The surface this antibody covers is a mix of strands and loops, where a cluster of arginines lies beside a hydrophobic patch and the C-terminal tail. It belongs to a type II toxin-antitoxin system RelE family toxin from Methanocalculus, and the sequence here may be just one domain of that protein.

Target: MDLYEIHIRKSVEKDIANVPREHVSRILNAVEDLMQNPVPHSARKLSGSVSIYRIRVGEYRILYEVCHEKKQITVVFVRHRRTAYRGF

Starting antibody Fv: VH: QVQLVESGAEVKKPGSSVKVSCKASGGIDEDFALSWVRQAPGQGPEWMGGIIIAEGITKYAPKFQGRVTITADDFAGTVYMELSSLRSEDTAMYYCAKILNPIIDFAMDVWGKGTTVTVSS VL: QSVLTQPPSVSAAPGQKVTISCSGSSSNIGIDIVSWYQQLPGTAPKLLIYDSSSRPSGIPDRFSGSKSGTSATLGITGLQTGDEADYYCGTLDASLGDAEVFGGGTKLTVL

Co-folded model of the target and the binder:
Amino acid sequence: MDLYEIHIRKSVEKDIANVPREHVSRILNAVEDLMQNPVPHSARKLSGSVSIYRIRVGEYRILYEVCHEKKQITVVFVRHRRTAYRGF
Amino acid sequence: QVQLVESGAEVKKPGSSVKVSCKASGGIDEDFALSWVRQAPGQGPEWMGGIIIAEGITKYAPKFQGRVTITADDFAGTVYMELSSLRSEDTAMYYCAKILNPIIDFAMDVWGKGTTVTVSS
Amino acid sequence: QSVLTQPPSVSAAPGQKVTISCSGSSSNIGIDIVSWYQQLPGTAPKLLIYDSSSRPSGIPDRFSGSKSGTSATLGITGLQTGDEADYYCGTLDASLGDAEVFGGGTKLTVL
Repeated sequence: MDLYEIHIRKSVEKDIANVPREHVSRILNAVEDLMQNPVPHSARKLSGSVSIYRIRVGEYRILYEVCHEKKQITVVFVRHRRTAYRGF
Repeated sequence: QVQLVESGAEVKKPGSSVKVSCKASGGIDEDFALSWVRQAPGQGPEWMGGIIIAEGITKYAPKFQGRVTITADDFAGTVYMELSSLRSEDTAMYYCAKILNPIIDFAMDVWGKGTTVTVSS
Repeated sequence: QSVLTQPPSVSAAPGQKVTISCSGSSSNIGIDIVSWYQQLPGTAPKLLIYDSSSRPSGIPDRFSGSKSGTSATLGITGLQTGDEADYYCGTLDASLGDAEVFGGGTKLTVL
């Protein structure tokens, strides 16, 4: 089984630092699980994109991009649902 | 695939309120978001506000803050817009429109036919 | 007041090309993506361009969009009489709390 490599943008390190400690492990586990299954059933592909997906972990939204050719996942942000949506 | 149907035309007196509904069908997911946009005769569109239905998150344009309330009934896929303290300049066509995706692109890819609200004494 | 400025009208003959400009600022077009809408007489607006230059399924490639600096442009080639409509640009404006703003519209006449 081929594993996908997880890449995290530098801004995401700050995003995770802003997450209350009691929720951080669930978020990191959900990101790690993408290595085996980059598009789980709970993922939603963003309309108007080629390869950008969103998953939910509690009140948090994780946005990531998948490159199947390189077997890579790039985490774009980790944000609370109240700040994850444009214009809202 | 997604279809939007607004409620019927309304005639209202100044000072009253109007509540317009928009029923969405087909392809509703957890990121489904709707805008309300109005257009007075001979003018361009004007964004009033929007809602992300499953999240219960609303946003209002500054011009309408305090006069507009947007709510949703998740089970029926219906969104409501209530505009209070009506004046004659609120006479317009009111549209609901689906936001392409509320995370990266606020473009409105599906529009209802619109409904007329007329404010006259 | 429209924060996005469009020419009030443009015209050209069938088969020709037109461009419609949308002039904004550093709080909107300068930092954000642009959408374009076509409104045929008596109908609701229809999305033509999203993400500044992308076409939804069903929009022919004779419609194109671009942006540079604080301005955006809609291009229409091979004009048809059915293209007579009002055209609007739209984007988010950071100075208005990321509210959506639209241009005042451009009426296209095909002679």

Numbering runs sequentially along each chain and follows no antibody scheme. All structures and binding effects are computed rather than measured, so they may be mistaken. Each mutant is built on and compared with the reference, meaning the best design so far.

## Heavy-chain P102F

Heavy-chain P102F is predicted to weaken binding greatly. In the reference, this CDR-H3 proline rests against target Y85, and its backbone hydrogen-bonds to the backbone of target R86. The mutant cannot be placed on the target reliably, so there are no new contacts to interpret. Proline may hold the loop in a useful shape, or phenylalanine may simply be too large. The starting design remains the reference.

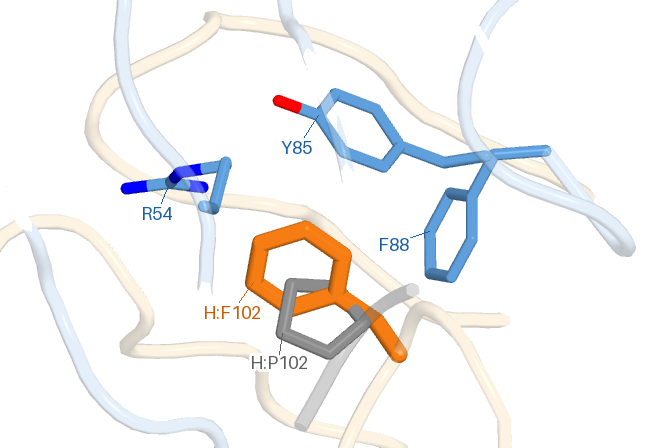
Heavy-chain P102F, with the old side chain in gray, the new one in orange, and target R54, Y85 and F88 in blue. In every panel, a dashed line is a polar contact in that particular model; the text follows the consensus of the predictions, so the two can differ.

## Heavy-chain I104T

With heavy-chain I104T, predicted binding is about the same. The CDR-H3 isoleucine sits against target L46, whereas the smaller, more polar threonine only grazes target L46 and R86. That packing seems to contribute little in this design, and the edit is not kept.

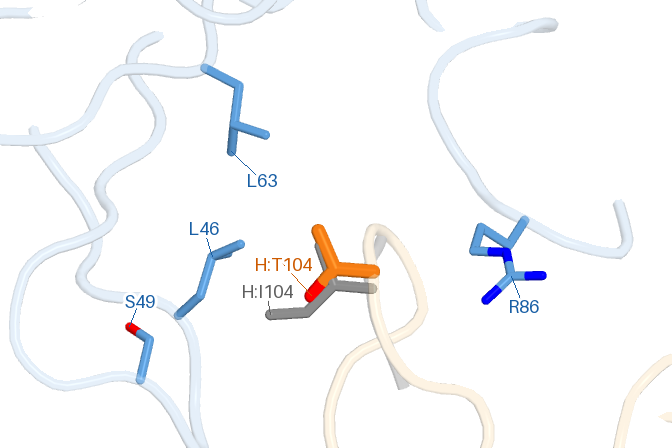
Heavy-chain I104T with target L46, S49, L63 and R86.

## Heavy-chain I57L

The modelled interaction gets stronger with heavy-chain I57L. Isoleucine at this CDR-H2 position touches target F88, and leucine keeps that contact while also reaching target R82. Moving the branch point outward may help the side chain fit between the two.

Elsewhere, heavy-chain K59 gains a hydrogen bond to the backbone of target R86, while heavy-chain D31 and P102 lose theirs to target Y85 and R86, respectively. The benefit may therefore not be purely local. This mutant becomes the reference.

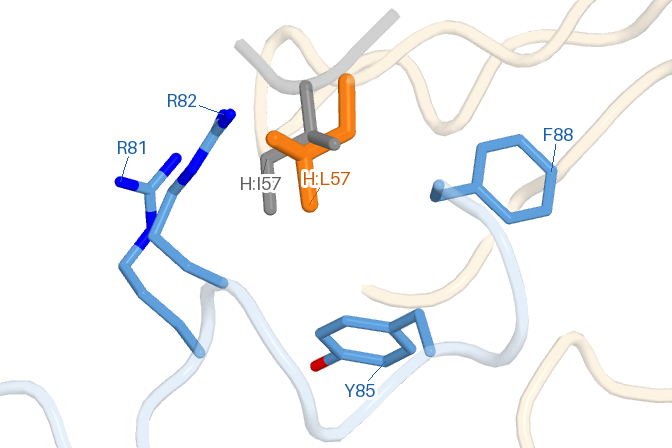
Heavy-chain I57L with target R81, R82, Y85 and F88.

## Heavy-chain E55I

Heavy-chain E55I is inferior by the score. The CDR-H2 glutamate forms salt bridges with target R56, R61 and R81 and hydrogen-bonds to target Y85. Isoleucine lies against target R81 and Y85 and makes a backbone hydrogen bond to target R82, but it cannot pair with a charge.

Heavy-chain E30 picks up target R61, and heavy-chain D31 re-engages target Y85. Those shifts apparently do not make up for removing an acid from such a basic patch, and the glutamate stays.

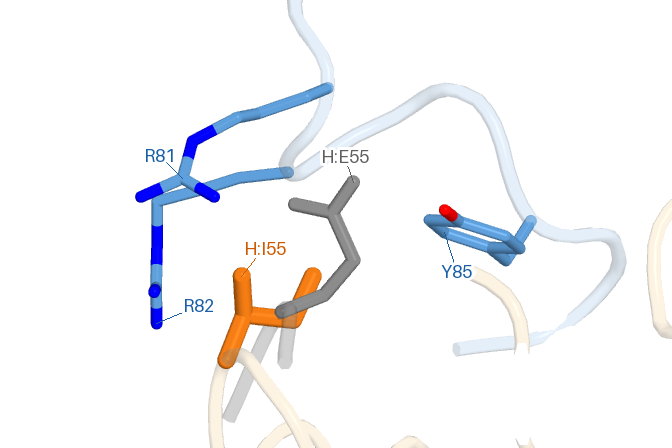
Heavy-chain E55I with target R81, R82 and Y85, the old binder laid onto the new pose.

## Heavy-chain I103Y

For heavy-chain I103Y, the predicted effect is positive. This CDR-H3 isoleucine occupies the hydrophobic patch formed by target L46, L63, F77 and Y85. Tyrosine retains those contacts, extends to target A84 and adds a hydrogen bond to target R54. A large ring with a polar tip plausibly suits a greasy site bordered by arginines.

The neighbours adjust too: heavy-chain D31 gains packing and a hydrogen bond with target Y85, while heavy-chain E55 trades some polar contacts for packing against target R81. The new reference carries heavy-chain L57 and Y103.

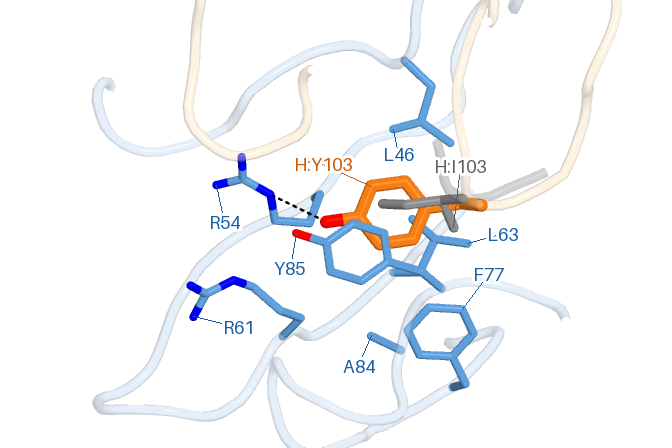
Heavy-chain I103Y with target L46, R54, R61, L63, F77, A84 and Y85.

## Heavy-chain I52V

Heavy-chain I52V leaves predicted binding essentially unchanged. Both side chains lean on target Y85 and F88 from CDR-H2, so the extra carbon of isoleucine looks dispensable. The reference stays as it is.

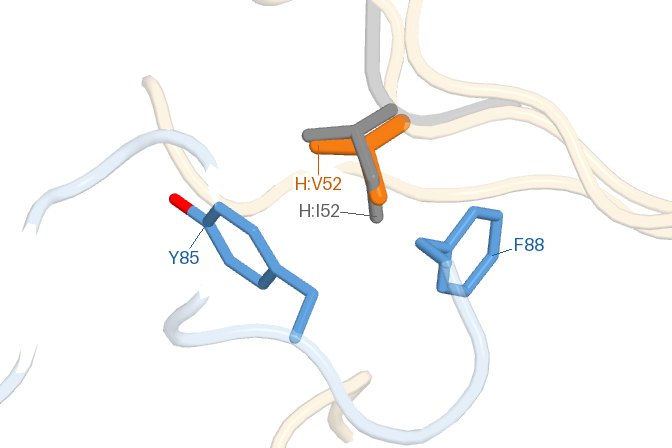
Heavy-chain I52V with target Y85 and F88.

## Light-chain D98E

Light-chain D98E is level with the reference by the score. The CDR-L3 aspartate lies against target R86 and forms a salt bridge with it. Glutamate preserves the bridge and moves its packing to target G87. The longer acid appears to do much the same job and is not carried forward.

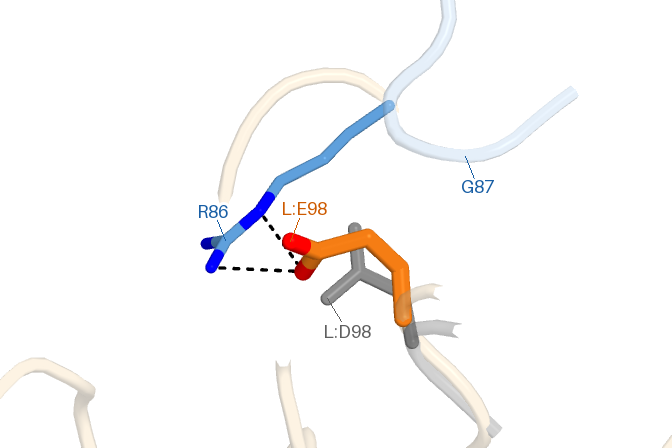
Light-chain D98E with target R86 and G87.

## Heavy-chain I52V + A54E

The predicted effect of heavy-chain I52V + A54E is neutral. Valine again keeps the contacts with target Y85 and F88, and neither alanine nor glutamate at heavy-chain 54 engages the target consistently. Heavy-chain E30 loses its packing against target R56 without evident cost. Extra negative charge seems to bring little when it finds no partner, and neither edit is kept.

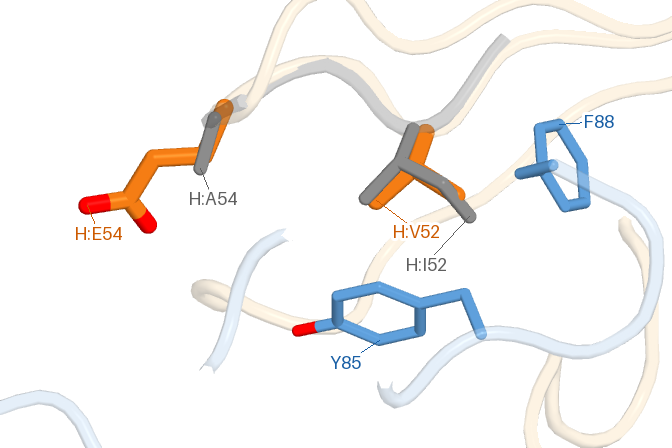
Heavy-chain I52V + A54E with target Y85 and F88.

## Heavy-chain K59F

Predicted binding is much weaker with heavy-chain K59F. The CDR-H2 lysine runs along target G87 and F88 and donates a hydrogen bond to the backbone of target R86. Phenylalanine retains only the contact with target F88. Heavy-chain F106 also comes off that residue, and heavy-chain D31 stops packing against target Y85.

A flexible chain ending in an amine probably follows the target's tail better than a rigid ring, which may also crowd its neighbours. The lysine stays.

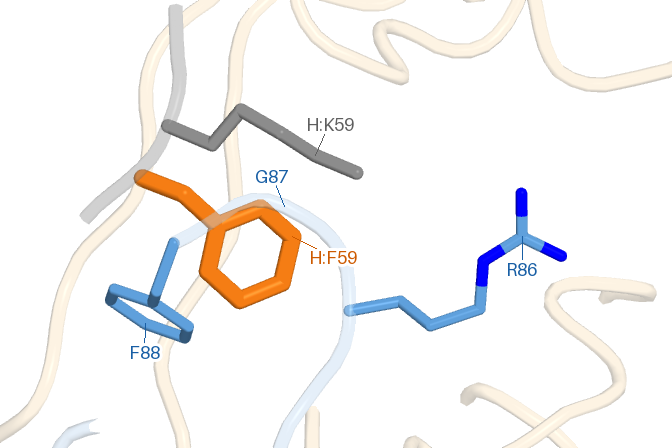
Heavy-chain K59F with target R86, G87 and F88.

## Heavy-chain A54E + A107G

The modelled interaction holds steady with heavy-chain A54E + A107G. The new glutamate only brushes target R56, and heavy-chain 107 has no consistent target contact before or after.

Around them, heavy-chain E30 swaps a salt bridge from target R56 to R44, heavy-chain E55 picks up target R56, and heavy-chain D31 lets go of target Y85. This looks like a reshuffling of partners with no net gain, and the reference is unchanged.

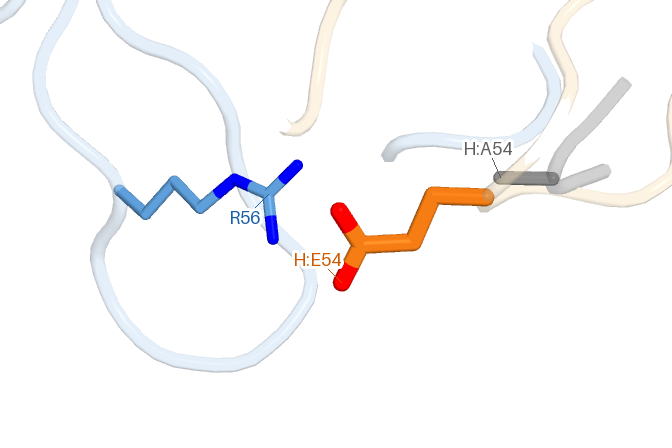
Heavy-chain A54E with target R56.

## Heavy-chain L57Y + F106Y

Heavy-chain L57Y + F106Y is predicted to strengthen binding. At heavy-chain 57, tyrosine keeps leucine's contacts with target R82 and F88 and adds target Y85. At heavy-chain 106 in CDR-H3, the ring still lies against target R86 and F88, and the residue now hydrogen-bonds to the backbone of R86, presumably through its new hydroxyl.

Heavy-chain Y103 also gains packing against target R54 and R61, and heavy-chain I104 reaches target I52. Some contacts disappear, including a salt bridge from heavy-chain D29 to target R44 and the backbone hydrogen bond of heavy-chain P102. This comparison alone cannot divide the credit between the edits, and both enter the reference.

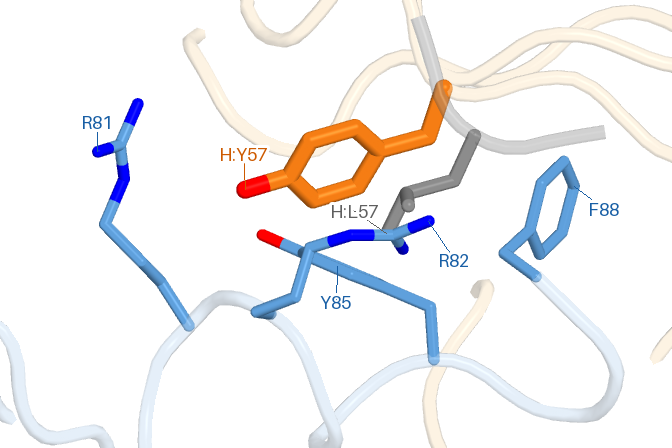
Heavy-chain L57Y with target R81, R82, Y85 and F88.

## Heavy-chain Y57L + light-chain D98P

Heavy-chain Y57L + light-chain D98P makes no appreciable difference to predicted binding. Leucine here touches target R82, Y85 and F88, just as tyrosine does. Proline gives up the aspartate's salt bridge with target R86 and rests on target G87.

Heavy-chain Y106 and light-chain L92 also gain contact with target G87, while heavy-chain K59 loses that contact and its hydrogen bond to target R86. Unless the edits offset each other, neither the ring at heavy-chain 57 nor the acid at light-chain 98 seems essential. Loss of the lysine's hydrogen bond is also unlikely to be the whole explanation for heavy-chain K59F. Neither edit is adopted.

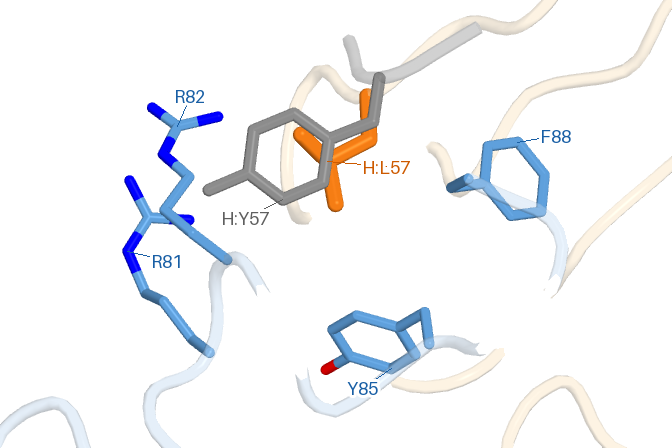
Heavy-chain Y57L with target R81, R82, Y85 and F88.

## Heavy-chain Y106F

With heavy-chain Y106F, the modelled interaction gets weaker. Phenylalanine still covers target R86 and F88 but has no hydroxyl to bond to the backbone of R86. Heavy-chain P102 regains its backbone hydrogen bond, and heavy-chain Y103 loses contact with target R61.

This reversion isolates one half of the earlier pair of tyrosines and suggests that the hydroxyl at heavy-chain 106 contributes in its own right. The reference keeps it.

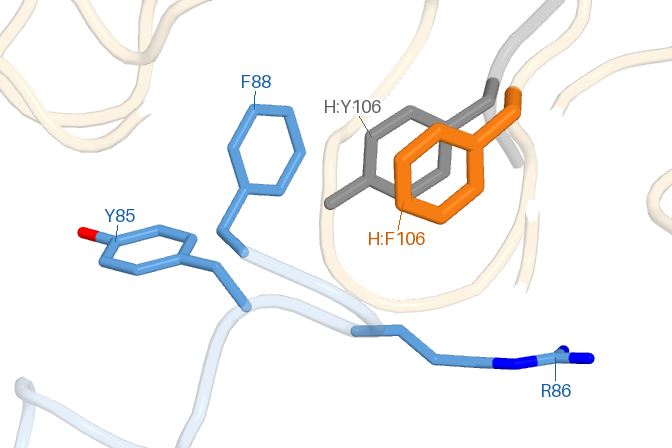
Heavy-chain Y106F with target Y85, R86 and F88.

## Heavy-chain Y57H + Y106L

By the score, heavy-chain Y57H + Y106L is far inferior. Histidine holds on to target R82 but loses Y85 and F88. Leucine keeps target F88 but loses the packing and hydrogen bond at R86. Heavy-chain K59 also drops its bond to target R86, and heavy-chain I104 comes away from target L46 and I52.

The smaller side chains appear to loosen the fit around the target's tail, although the loss cannot be assigned to either edit alone. Both are discarded.

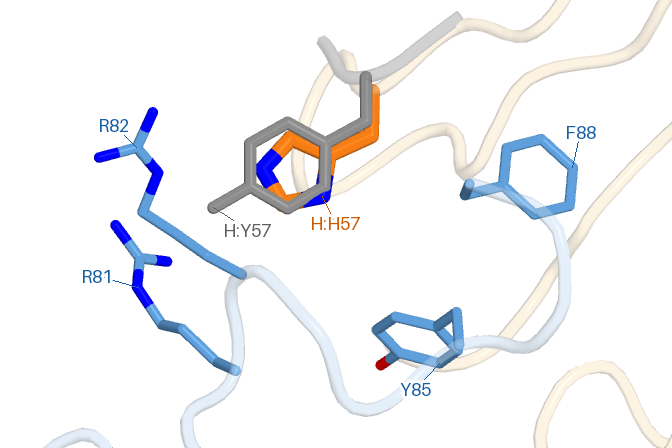
Heavy-chain Y57H with target R81, R82, Y85 and F88.

## Heavy-chain E30F + L100I

Heavy-chain E30F + L100I has a strongly negative predicted effect. The CDR-H1 glutamate pairs with target R54 and R56, whereas phenylalanine merely lies against target R44 and R54. In CDR-H3, leucine covers target S47 and G48, while isoleucine hardly reaches S47.

Heavy-chain D31 also turns from target R54 and Y85 toward S47, and heavy-chain E55 loses its salt bridge with target R61. Disruption of the charge network is a likely cause, but the lost leucine packing may matter too. The reference stands.

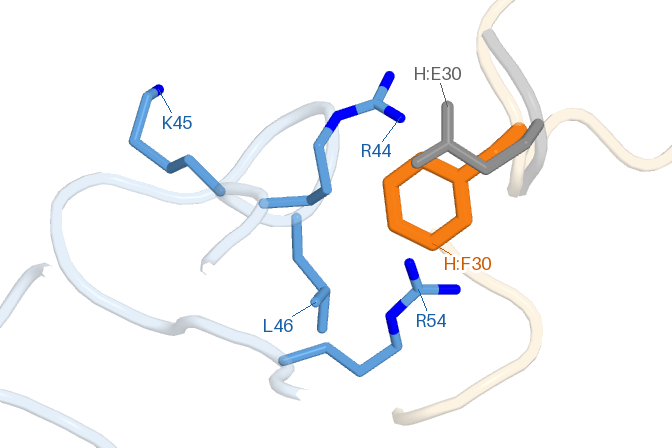
Heavy-chain E30F with target R44, K45, L46 and R54, the old binder laid onto the new pose.

## Heavy-chain D31T

Heavy-chain D31T is predicted to weaken binding sharply. The CDR-H1 aspartate makes a salt bridge with target R54 and a hydrogen bond to target Y85. Threonine makes neither and only skims R54, while heavy-chain Y103 loses its packing against target R61. Since the hydrogen bond disappears in other mutants without a penalty, the charge pair is the more likely essential contact. The aspartate stays.

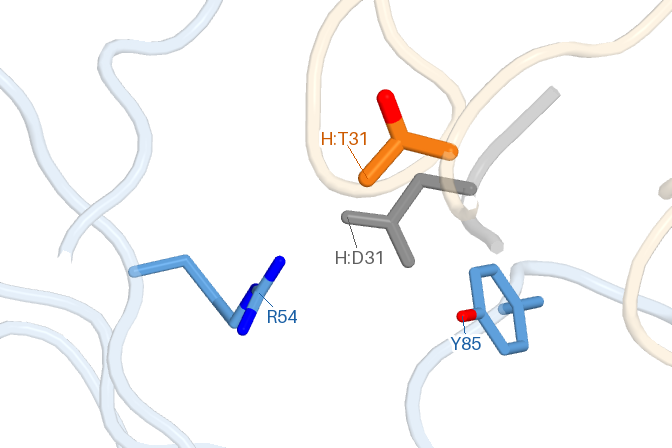
Heavy-chain D31T with target R54 and Y85.

## Light-chain D32L

Predicted binding is weaker with light-chain D32L. The CDR-L1 aspartate forms a salt bridge with target R86, which leucine meets only glancingly. Heavy-chain I104 also loses contact with target I52. The arginine seems to favor an acid here even with light-chain D98 available, and the edit is dropped.

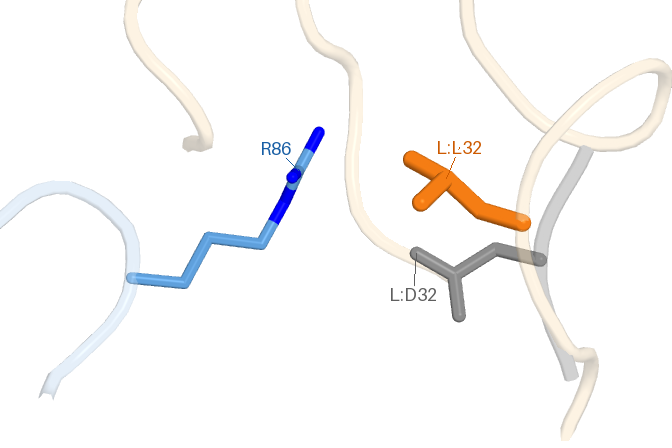
Light-chain D32L with target R86.

## Heavy-chain I52T

The predicted effect of heavy-chain I52T is negative. Threonine touches target Y85 and F88 just as isoleucine does, so the direct contacts do not explain the result. Valine has nearly the same shape and is tolerated, which suggests that a hydroxyl is unwelcome against these rings. Heavy-chain E55 also shifts toward target Y85 and loses its salt bridge with target R61, which may contribute. The isoleucine is retained.

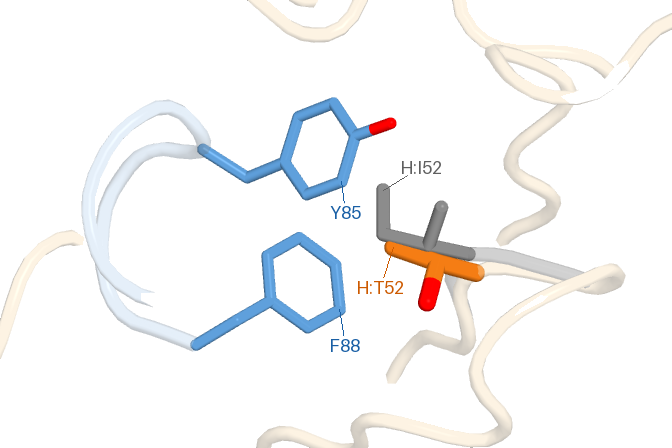
Heavy-chain I52T with target Y85 and F88.

## The resulting design

The best design overall carries heavy-chain I57Y + I103Y + F106Y relative to the start, with the light chain unchanged. Its predicted binding is much stronger than that of the starting design, and its interface is modelled with confidence.

Final antibody Fv: VH: QVQLVESGAEVKKPGSSVKVSCKASGGIDEDFALSWVRQAPGQGPEWMGGIIIAEGYTKYAPKFQGRVTITADDFAGTVYMELSSLRSEDTAMYYCAKILNPYIDYAMDVWGKGTTVTVSS VL: QSVLTQPPSVSAAPGQKVTISCSGSSSNIGIDIVSWYQQLPGTAPKLLIYDSSSRPSGIPDRFSGSKSGTSATLGITGLQTGDEADYYCGTLDASLGDAEVFGGGTKLTVL

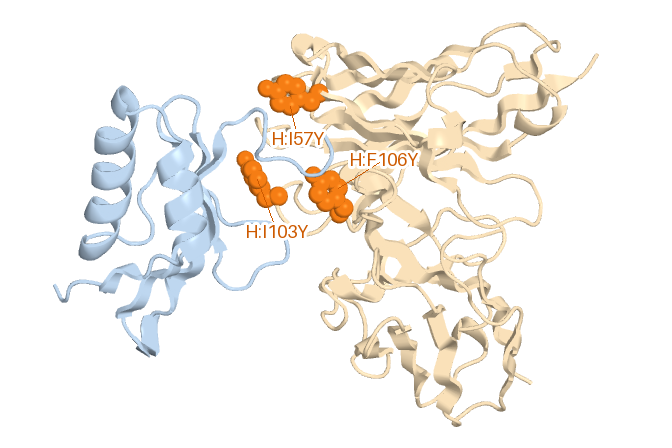
The whole final complex, with the target in pale blue, the binder in pale orange, and side chains that differ from the start as orange spheres.

## What this target wants

The predictions favor acids placed directly against the target's arginines. Single edits support heavy-chain D31 facing target R54, heavy-chain E55 facing target R61 and R81, and light-chain D32 facing target R86. Heavy-chain E30 probably belongs with them, though it is changed only alongside another edit. An extra acid at heavy-chain 54 brings no predicted gain, and light-chain 98 appears permissive.

On the hydrophobic patch and the tail, the predictions favor rings that can also hydrogen-bond: tyrosine at heavy-chain 103 among target L46, L63, F77 and Y85, and at heavy-chain 106 against target R86 and F88. Heavy-chain 57 does well with leucine or tyrosine spanning target R82 and F88, and heavy-chain 52 with nonpolar isoleucine or valine.

The changes to avoid, as modelled, are neutralizing the central acids, making heavy-chain 52 polar, removing the hydroxyl at heavy-chain 106, shrinking heavy-chain 57 and 106 together, and putting phenylalanine in place of heavy-chain K59 or P102.